User: The target is a DNA-binding MarR family transcriptional regulator from Bacillaceae, and the binder is a 92-residue minibinder. Every structure and every binding effect discussed here is computed by a model, so none of it should be read as an experimental finding.

Target sequence: MEERIGAEIATLIREINAGINQQMRNRFKDNVLTPPQMMIMFMLAKEKYLKVSEISKKMSLANSTVSGIIDRLEKQGFVERVRSEEDKRVVYVRAATHMEEMHQDYHQSVTNFLAALTDDISKEEVTSIISGLHKLKKLVQRSEHEKKGD
Starting binder, the first incumbent: SEEEEREEFLRRLDILADIFANMLDMFEDFRDDDDDDDDDDDDGFAIYFAMFFLFLMFEELEDLYDEFSERFPGEEPDERYAEAVRRYFSAQ

Predicted starting complex, target first:
Amino acid sequence: MEERIGAEIATLIREINAGINQQMRNRFKDNVLTPPQMMIMFMLAKEKYLKVSEISKKMSLANSTVSGIIDRLEKQGFVERVRSEEDKRVVYVRAATHMEEMHQDYHQSVTNFLAALTDDISKEEVTSIISGLHKLKKLVQRSEHEKKGD
Amino acid sequence: SEEEEREEFLRRLDILADIFANMLDMFEDFRDDDDDDDDDDDDGFAIYFAMFFLFLMFEELEDLYDEFSERFPGEEPDERYAEAVRRYFSAQ
Repeated sequence: MEERIGAEIATLIREINAGINQQMRNRFKDNVLTPPQMMIMFMLAKEKYLKVSEISKKMSLANSTVSGIIDRLEKQGFVERVRSEEDKRVVYVRAATHMEEMHQDYHQSVTNFLAALTDDISKEEVTSIISGLHKLKKLVQRSEHEKKGD
Repeated sequence: SEEEEREEFLRRLDILADIFANMLDMFEDFRDDDDDDDDDDDDGFAIYFAMFFLFLMFEELEDLYDEFSERFPGEEPDERYAEAVRRYFSAQ
């Protein structure tokens, strides 16, 4: 009984996430990042400025390969090259201001999609869905505390 | 040939799994930083983007693995894929 319930919950979560992901992929398909591009943007989210050589070392890729990936990111408006004033041979890479706009667009798109879903159902059904999600969230949080505490 | 095609799939999987493992390593280090007392929202913003890119990369890895499994049925999961899945859901 409980094993079937756990499997059902896991499947529902997976299917809901896949549905949301599909909508976000379709909405942002002209801005699709390749895996190496995602890695670079992840590094720049943590580190404000990185040299190409530092990125190359962390990715285990040749400098020329990384420089080409950065060229494409710069053309798309995701990153900027900044030359050091102290040594103009040194070029840093940083995330462009456009990344903040992309993050806000993503969150707004997810919110708008979910809001549109609720337009077609009753307030009672919306309340039931939200209540169920809160209960699951609380159970997960309780389990996390017990694992860390023990 | 079929063997050459199989080796190319495994090479692509290796590359993606390595990238994803590096992202997981950096994310785990990033999350362990306890500078949440800062009134500047930049740290919360950086973690949000980190989660977003982890999500996109996991989807790419999962899609490639599904493609491999469909092409070469009956083969056991690559240990790097299985480990990436475990680590990703632990990071949630």

Take Y48I first. Y48 is on the binder's second helix and has no steady contact with the target. True or false: relative to the incumbent, Y48I would favor predicted binding.

Expert: False; predicted binding is about the same, so Y48 stays. I48 only comes near the target's H103, Y106 and H107. Swapping an aromatic side chain for a smaller greasy one probably matters little where neither has a firm hold.

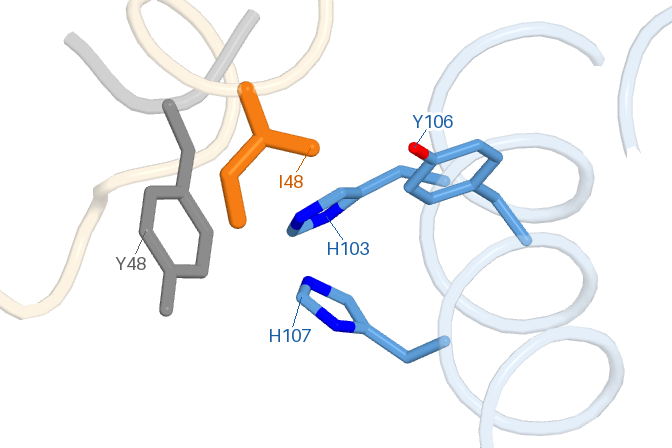
Close-up of Y48I, with the old side chain in gray, the new one in orange and the target's H103, Y106 and H107 in blue. Each close-up shows one of several predicted models, with close polar atoms joined by dashes; the text counts only contacts that most of the models share.

User: Next is A50M, also on helix 2. The binder's A50 is a small side chain resting against the target's F42. Is this variant predicted to bind worse than the incumbent?

Expert: No, it is predicted to be far better, and A50M is carried forward. M50 still covers target F42 and now also lies along target K46. The likely reason is size: methionine offers much more greasy surface than alanine, and its long chain can also run beside the carbon chain of a lysine. Elsewhere, the binder's F49 picks up target M24.

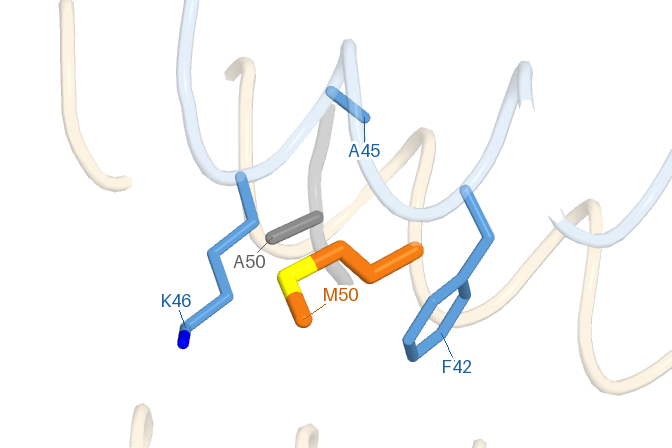
Close-up of A50M beside the target's F42, A45 and K46.

User: Now F53Y, on the incumbent with M50. The binder's F53 sits against the target's L33, M41 and F42. Would the variant be expected to bind better or worse than the incumbent?

Expert: Worse, by prediction, so F53 stays. Y53 touches target L33, M38 and F42 but no longer M41. Tyrosine adds a polar hydroxyl without adding much greasy surface, which may be a poor trade among leucine, methionine and phenylalanine. Neighboring contacts move too: F49 gives up target M24, and M50 gives up K46.

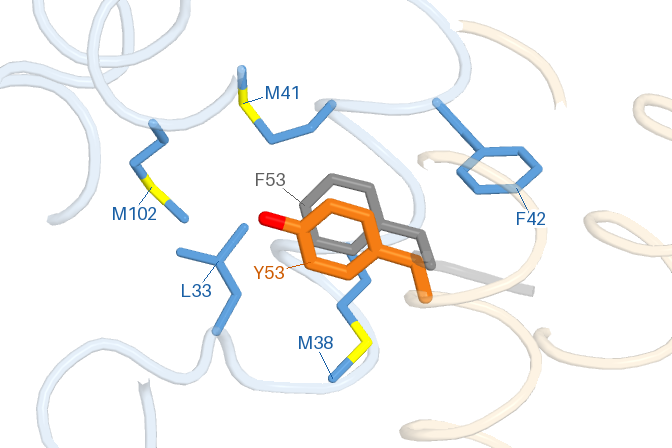
Close-up of F53Y with the target's L33, M38, M41, F42 and M102.

User: F89R moves to the binder's third helix, where F89 lies against the target's R14. Give a verdict on its predicted binding: tighter, looser or the same?

Expert: About the same, so F89 stays. R89 still lies along target R14, although the two positive charges are now close together. One might expect that repulsion to cost something, but the prediction shows no clear penalty. Perhaps this edge of the interface contributes little, or the long side chains can keep their charges apart.

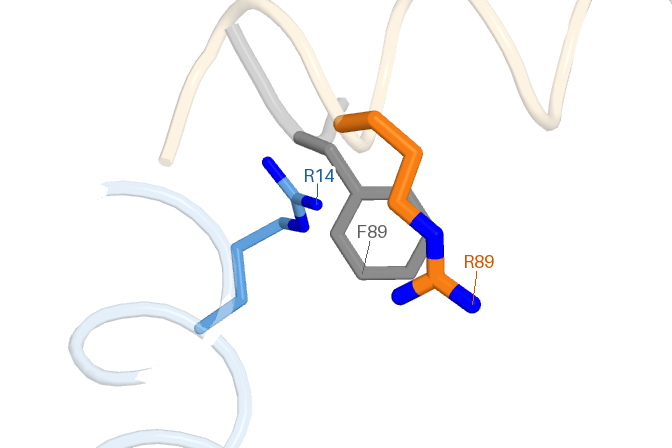
Close-up of F89R with the target's R14.

User: F52W returns to helix 2. In the incumbent, the binder's F52 touches the target's M24, R25 and F28. How does predicted binding shift, if at all?

Expert: It shifts downward, so F52 stays. W52 leaves all three of those residues and rests on target M99 and M102 instead. Tryptophan is also greasy and aromatic, so the likelier problem is its size, which may not suit the space that phenylalanine fills. F49 loses target M24 as well.

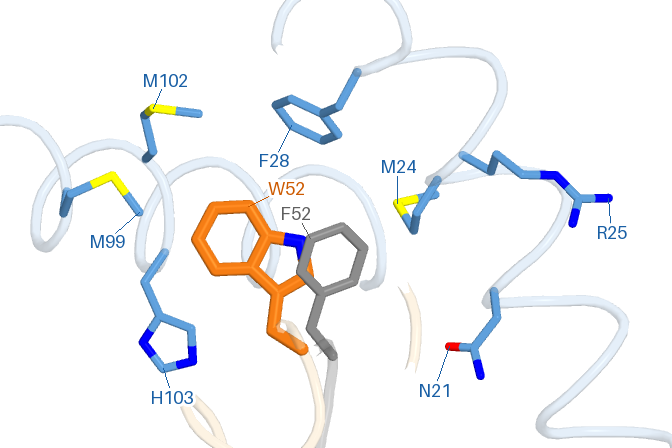
Close-up of F52W with the target's N21, M24, R25, F28, M99, M102 and H103.

User: M50F revisits the position changed by A50M. The incumbent's M50 covers the target's F42 and K46. True or false: M50F would favor predicted binding.

Expert: False; it is predicted to disfavor binding, and M50 stays. F50 keeps target F42 and gains A45 and M99, but loses K46. Since alanine was also predicted to be weaker than methionine here, bulk alone doesn't settle the matter. A flexible chain may suit this spot better than a rigid ring. The surroundings change too, with F53 losing target M41 and the binder's D29 forming a salt bridge with target K46.

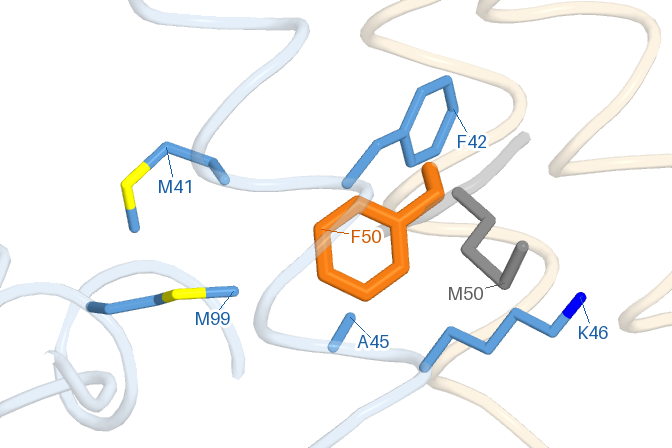
Close-up of M50F with the target's M41, F42, A45, K46 and M99.

User: F49G strips a whole side chain from helix 2. The binder's F49 currently touches the target's M24, M99 and H103. Is the variant predicted to bind worse than the incumbent?

Expert: No, it is predicted to be better, and F49G joins A50M in the incumbent. G49 itself has only slight contact with target A45, H103 and H107. The binder's pose shifts: Y48 now makes a hydrogen bond to target H107 through its backbone, M51 reaches H107, and F45 reaches Q104, while F52 leaves M24 and R25. Removing a bulky ring may let the helix settle differently, but the contacts don't fully explain the gain.

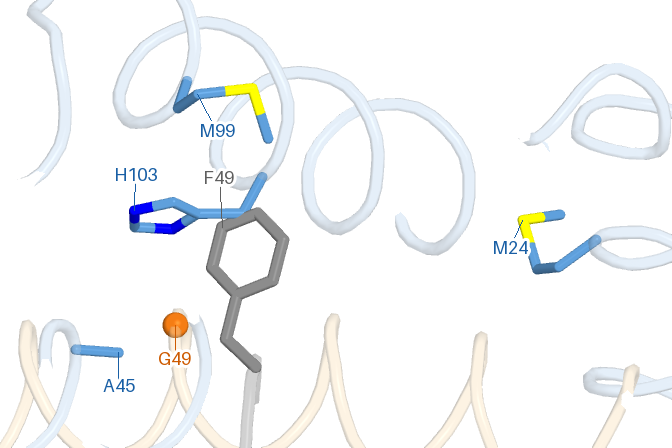
Close-up of F49G with the target's M24, A45, M99 and H103.

User: The next variant pairs Y48F with F52G. The binder's Y48 lies against the target's H107 and bonds to it through its backbone. After the shift in pose, F52 touches the target's M102, H103 and Y106. Would the pair be expected to bind better or worse than the incumbent?

Expert: Far worse, by prediction, so neither substitution is kept. The model can't place this variant reliably on the target, so there are no new contacts to interpret. Y48F keeps an aromatic ring, whereas F52G removes one that touches three target residues, so the glycine is the natural suspect. That remains a guess, because the two were tried only together.

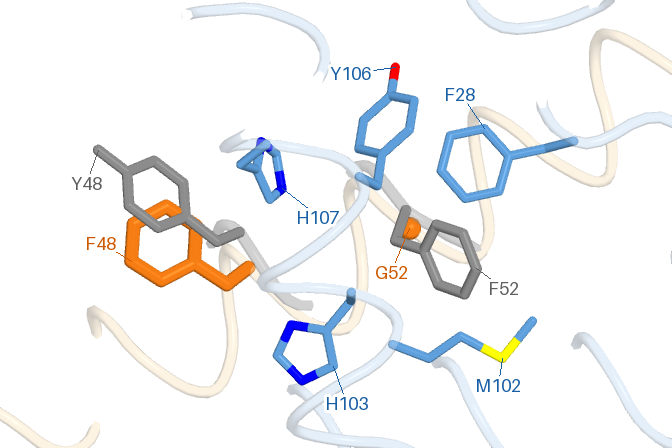
Close-up of Y48F and F52G, with the variant laid onto the earlier design's pose, near the target's F28, M102, H103, Y106 and H107.

User: Another pair on helix 2 is F53W with E59N. The binder's F53 touches the target's L33, M41, F42 and M99, while E59 lies against the target's R25. Give a verdict on predicted binding: tighter, looser or the same?

Expert: Tighter, so both substitutions join the incumbent. W53 keeps all four contacts, adds target M38, and forms a hydrogen bond to H103. N59 still lies against target R25 and now hydrogen-bonds to it through both side chain and backbone. Tryptophan's larger aromatic surface plausibly suits this greasy pocket, but the gain belongs to the pair, and nothing here separates the two contributions.

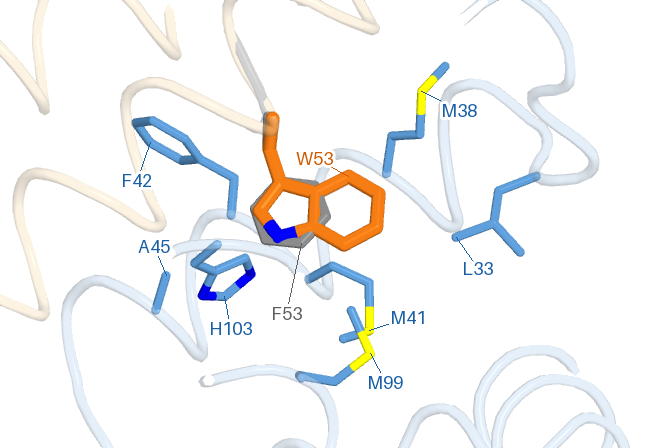
Close-up of F53W from the variant F53W, E59N, with the target's L33, M38, M41, F42, A45, M99 and H103.

User: Y48R and F55D come together next. The incumbent's Y48 touches the target's H107 and hydrogen-bonds to it. F55 is surrounded by the target's N21, M24, R25, F28 and Y106. How does predicted binding shift, if at all?

Expert: It shifts downward, so Y48 and F55 stay. R48 has only a glancing contact with target H103, and D55 keeps Y106 alone out of five neighbors. N59 also loses its hydrogen bonds to target R25, and the binder's E62 loses its salt bridge there. A small charged side chain is a poor replacement for a greasy ring, which probably hurts at 55, but this variant can't say how much each substitution costs.

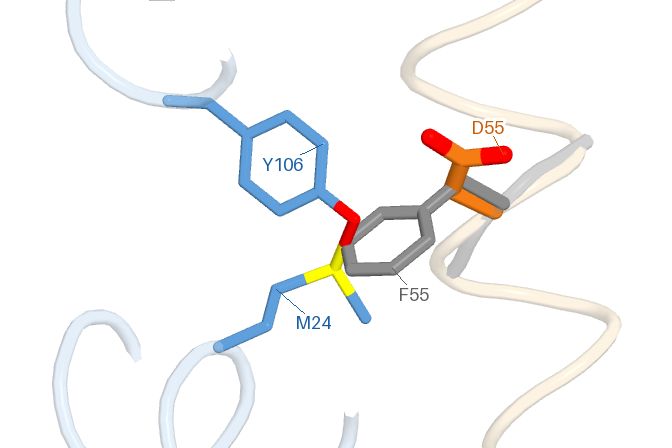
Close-up of F55D from the variant Y48R, F55D, with the old binder laid onto the new pose, near the target's M24 and Y106.

User: F89Q goes back to helix 3. In the current incumbent, the binder's F89 touches the target's R14, N17, A18 and N21, and its backbone hydrogen-bonds to N17. True or false: F89Q would favor predicted binding.

Expert: False; predicted binding is about the same, and F89 stays. Q89 keeps only target R14. Despite the lost contacts, the result matches that of F89R in the earlier incumbent. Position 89 seems to tolerate polar side chains, perhaps because it contributes little to binding overall.

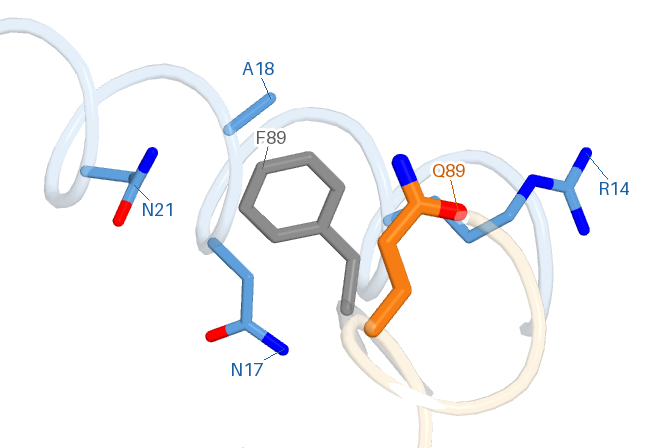
Close-up of F89Q with the target's R14, N17, A18 and N21.

User: F55D now comes alone, with Y48 left in place. The binder's F55 again starts among the target's N21, M24, R25, F28 and Y106. Is the variant predicted to bind worse than the incumbent?

Expert: Yes, it is predicted to be worse, and F55 stays. D55 again keeps only target Y106. The side-chain hydrogen bond from Y48 to target H107 disappears too, as do the backbone bonds from N59 to R25 and from F89 to N17. So F55D is enough on its own to weaken predicted binding, most likely because aspartate can't replace the ring's greasy surface. Whether Y48R added any harm stays open.

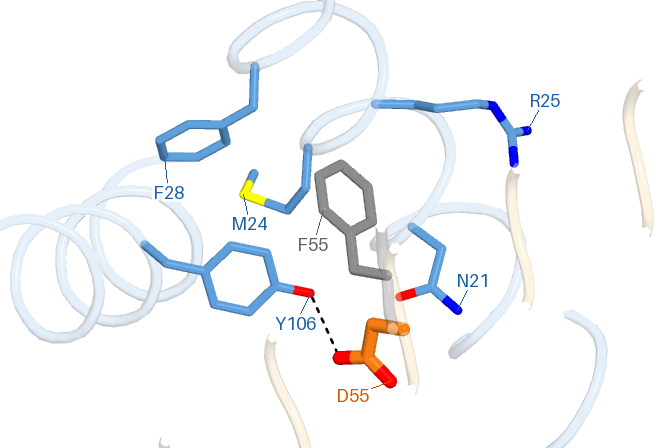
Close-up of F55D with the target's N21, M24, R25, F28 and Y106.

User: D63N removes a charge near the end of helix 2. The binder's D63 forms a salt bridge with the target's R25. Would the variant be expected to bind better or worse than the incumbent?

Expert: Neither; predicted binding is about the same, so D63 stays. N63 exchanges the salt bridge for a hydrogen bond to target R25. N59 loses its own hydrogen bonds to that arginine, while the binder's E62 moves against it. With several binder side chains gathered around R25, one charge may be dispensable.

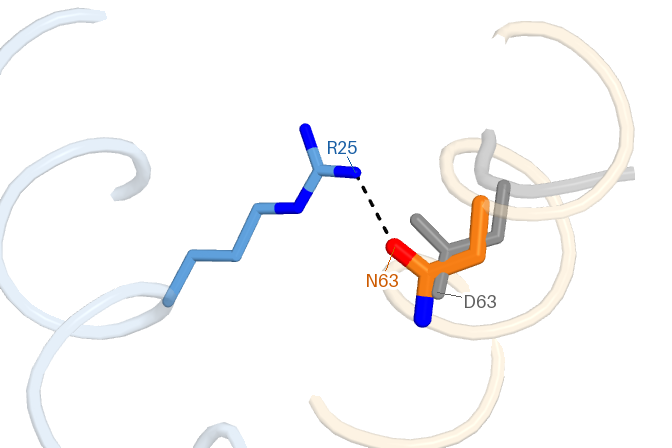
Close-up of D63N with the target's R25.

User: Q92N changes the binder's last residue, which lies in a loop and touches the target's N17. Give a verdict on predicted binding: tighter, looser or the same?

Expert: The same, so Q92 stays. N92 has no lasting contact with the target. Asparagine is shorter than glutamine, which may be why it falls short, and losing this single contact at the chain's end makes no clear difference to the prediction.

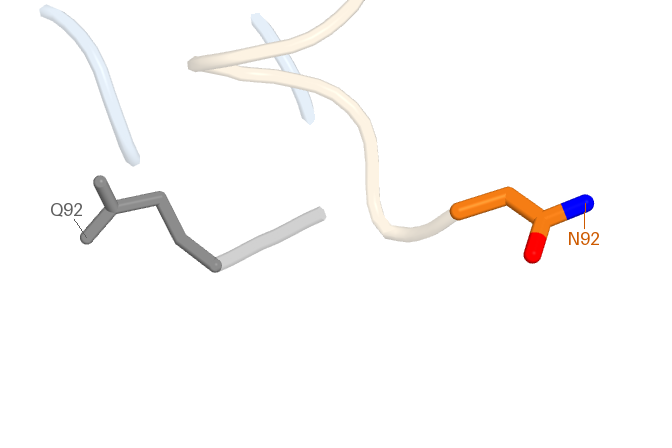
Close-up of Q92N, with the old binder laid onto the new pose and no target residue close enough to be drawn.

User: N59R tests a position already changed once. The binder's N59 lies against the target's R25 and hydrogen-bonds to it through side chain and backbone. How does predicted binding shift, if at all?

Expert: It doesn't shift noticeably, so N59 stays. R59 still lies along target R25, and its side chain now hydrogen-bonds to the backbone of target F28 and D30. Against that, the bonds to R25 are gone, F55 no longer touches target N21, and the binder's Y88 loses its hydrogen bond to N21. The new bonds may roughly offset the losses and the nearby like charge.

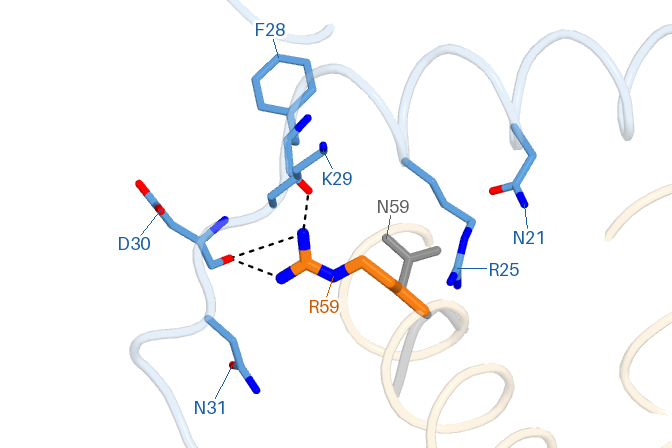
Close-up of N59R with the target's N21, R25, F28, K29, D30 and N31.

User: N59K is paired with E60A. N59 has the same bonds to the target's R25, while the binder's E60 hydrogen-bonds to the target's N31 and rests on M38. True or false: the pair would favor predicted binding.

Expert: False; predicted binding is about the same, and both N59 and E60 stay. K59 keeps its contact with target R25 but not the hydrogen bonds. A60 loses the bond to N31 and just reaches M38. Meanwhile E62 hydrogen-bonds to target N21, and the binder's D66 forms a salt bridge with R25. Such replacements could explain the even result, though the pair can't show what either substitution does alone.

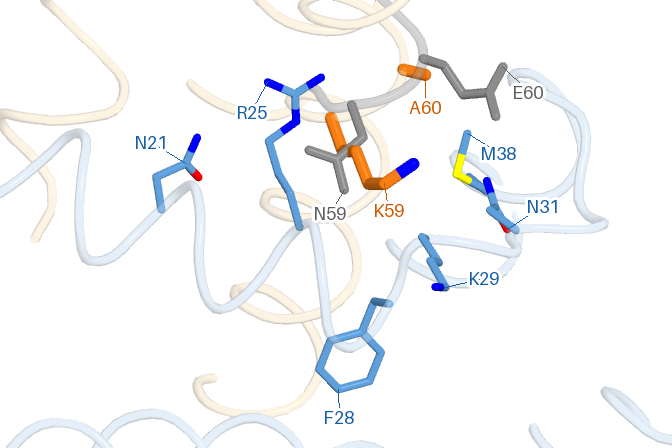
Close-up of N59K and E60A with the target's N21, R25, F28, K29, N31 and M38.

User: I19R and N22E bring two charges into the binder's first helix. I19 sits on the target's M39, and N22 makes slight contact with M39 and K58. Is the variant predicted to bind worse than the incumbent?

Expert: Yes, far worse, so I19 and N22 stay. The model finds no dependable placement for this variant, which leaves no new contacts to read. Putting charge beside a greasy methionine is a plausible cause, especially where I19 was. Still, the substitutions came together, so the blame can't be divided.

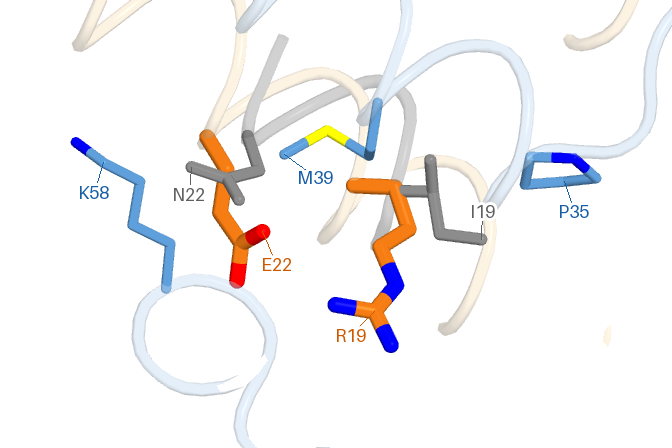
Close-up of I19R and N22E near the target's P35, M39 and K58.

User: G49N and F55H are both on helix 2. The binder's G49 lies lightly near the target's A45 and H103, and F55 fills its place among N21, M24, R25, F28 and Y106. Would the pair be expected to bind better or worse than the incumbent?

Expert: Far worse, by prediction, so G49 and F55 stay. N49 does gain a hydrogen bond to target E100 and contact with H103, but H55 keeps only Y106. Histidine is still aromatic, but it is more polar than phenylalanine, which may suit this greasy site poorly. The size of the drop can't be assigned to either substitution.

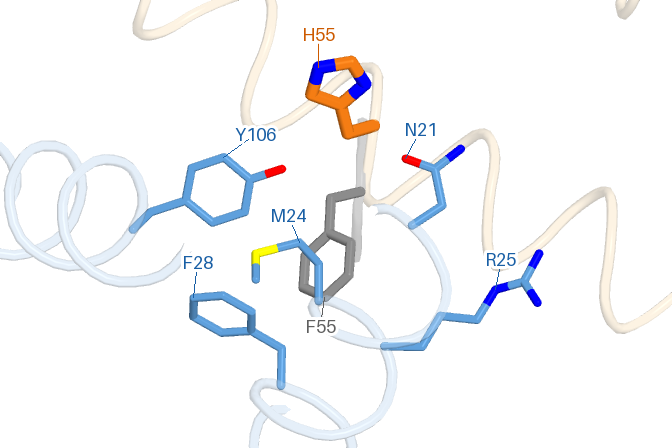
Close-up of F55H from the variant G49N, F55H, with the target's N21, M24, R25, F28 and Y106.

User: Which design is the overall best, and what does it carry?

Expert: It is the incumbent with A50M, F49G, F53W and E59N, predicted to bind far better than the starting design, with a confidently modelled interface.

Final design: SEEEEREEFLRRLDILADIFANMLDMFEDFRDDDDDDDDDDDDGFAIYGMMFWLFLMFNELEDLYDEFSERFPGEEPDERYAEAVRRYFSAQ

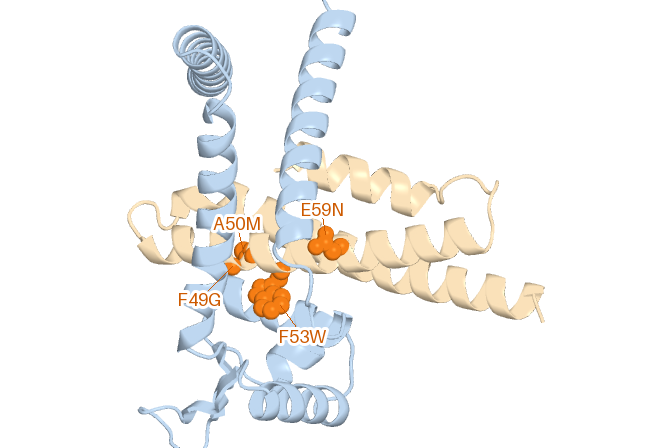
The whole final complex, with the target in pale blue, the binder in pale orange and the side chains that differ from the start as orange spheres.

User: So what does this target want from a binder?

Expert: The predictions favor a greasy face on helix 2. Position 50 wants methionine, which covers target F42 and K46; alanine and phenylalanine both do worse there. Position 53 wants a large aromatic without tyrosine's hydroxyl. Tryptophan is the best seen, though it arrived with E59N. Position 55 wants phenylalanine among target M24, F28 and their neighbors, and aspartate is predicted to weaken binding even alone. Position 52 favors phenylalanine over tryptophan, and glycine is suspect there. Glycine at 49 is favored over phenylalanine, for reasons the contacts leave partly open.

On helix 1, keeping I19 greasy against target M39 looks prudent, since the variant that put charges at 19 and 22 fares far worse. Around target R25, asparagine at 59 and acidic residues at 62 and 63 make polar contacts, but the site is forgiving: D63N and N59R change little. Positions 89 and 92 also tolerate the polar changes tried. What the predictions most advise against is placing charged or strongly polar side chains where the binder meets the target's methionines and phenylalanines.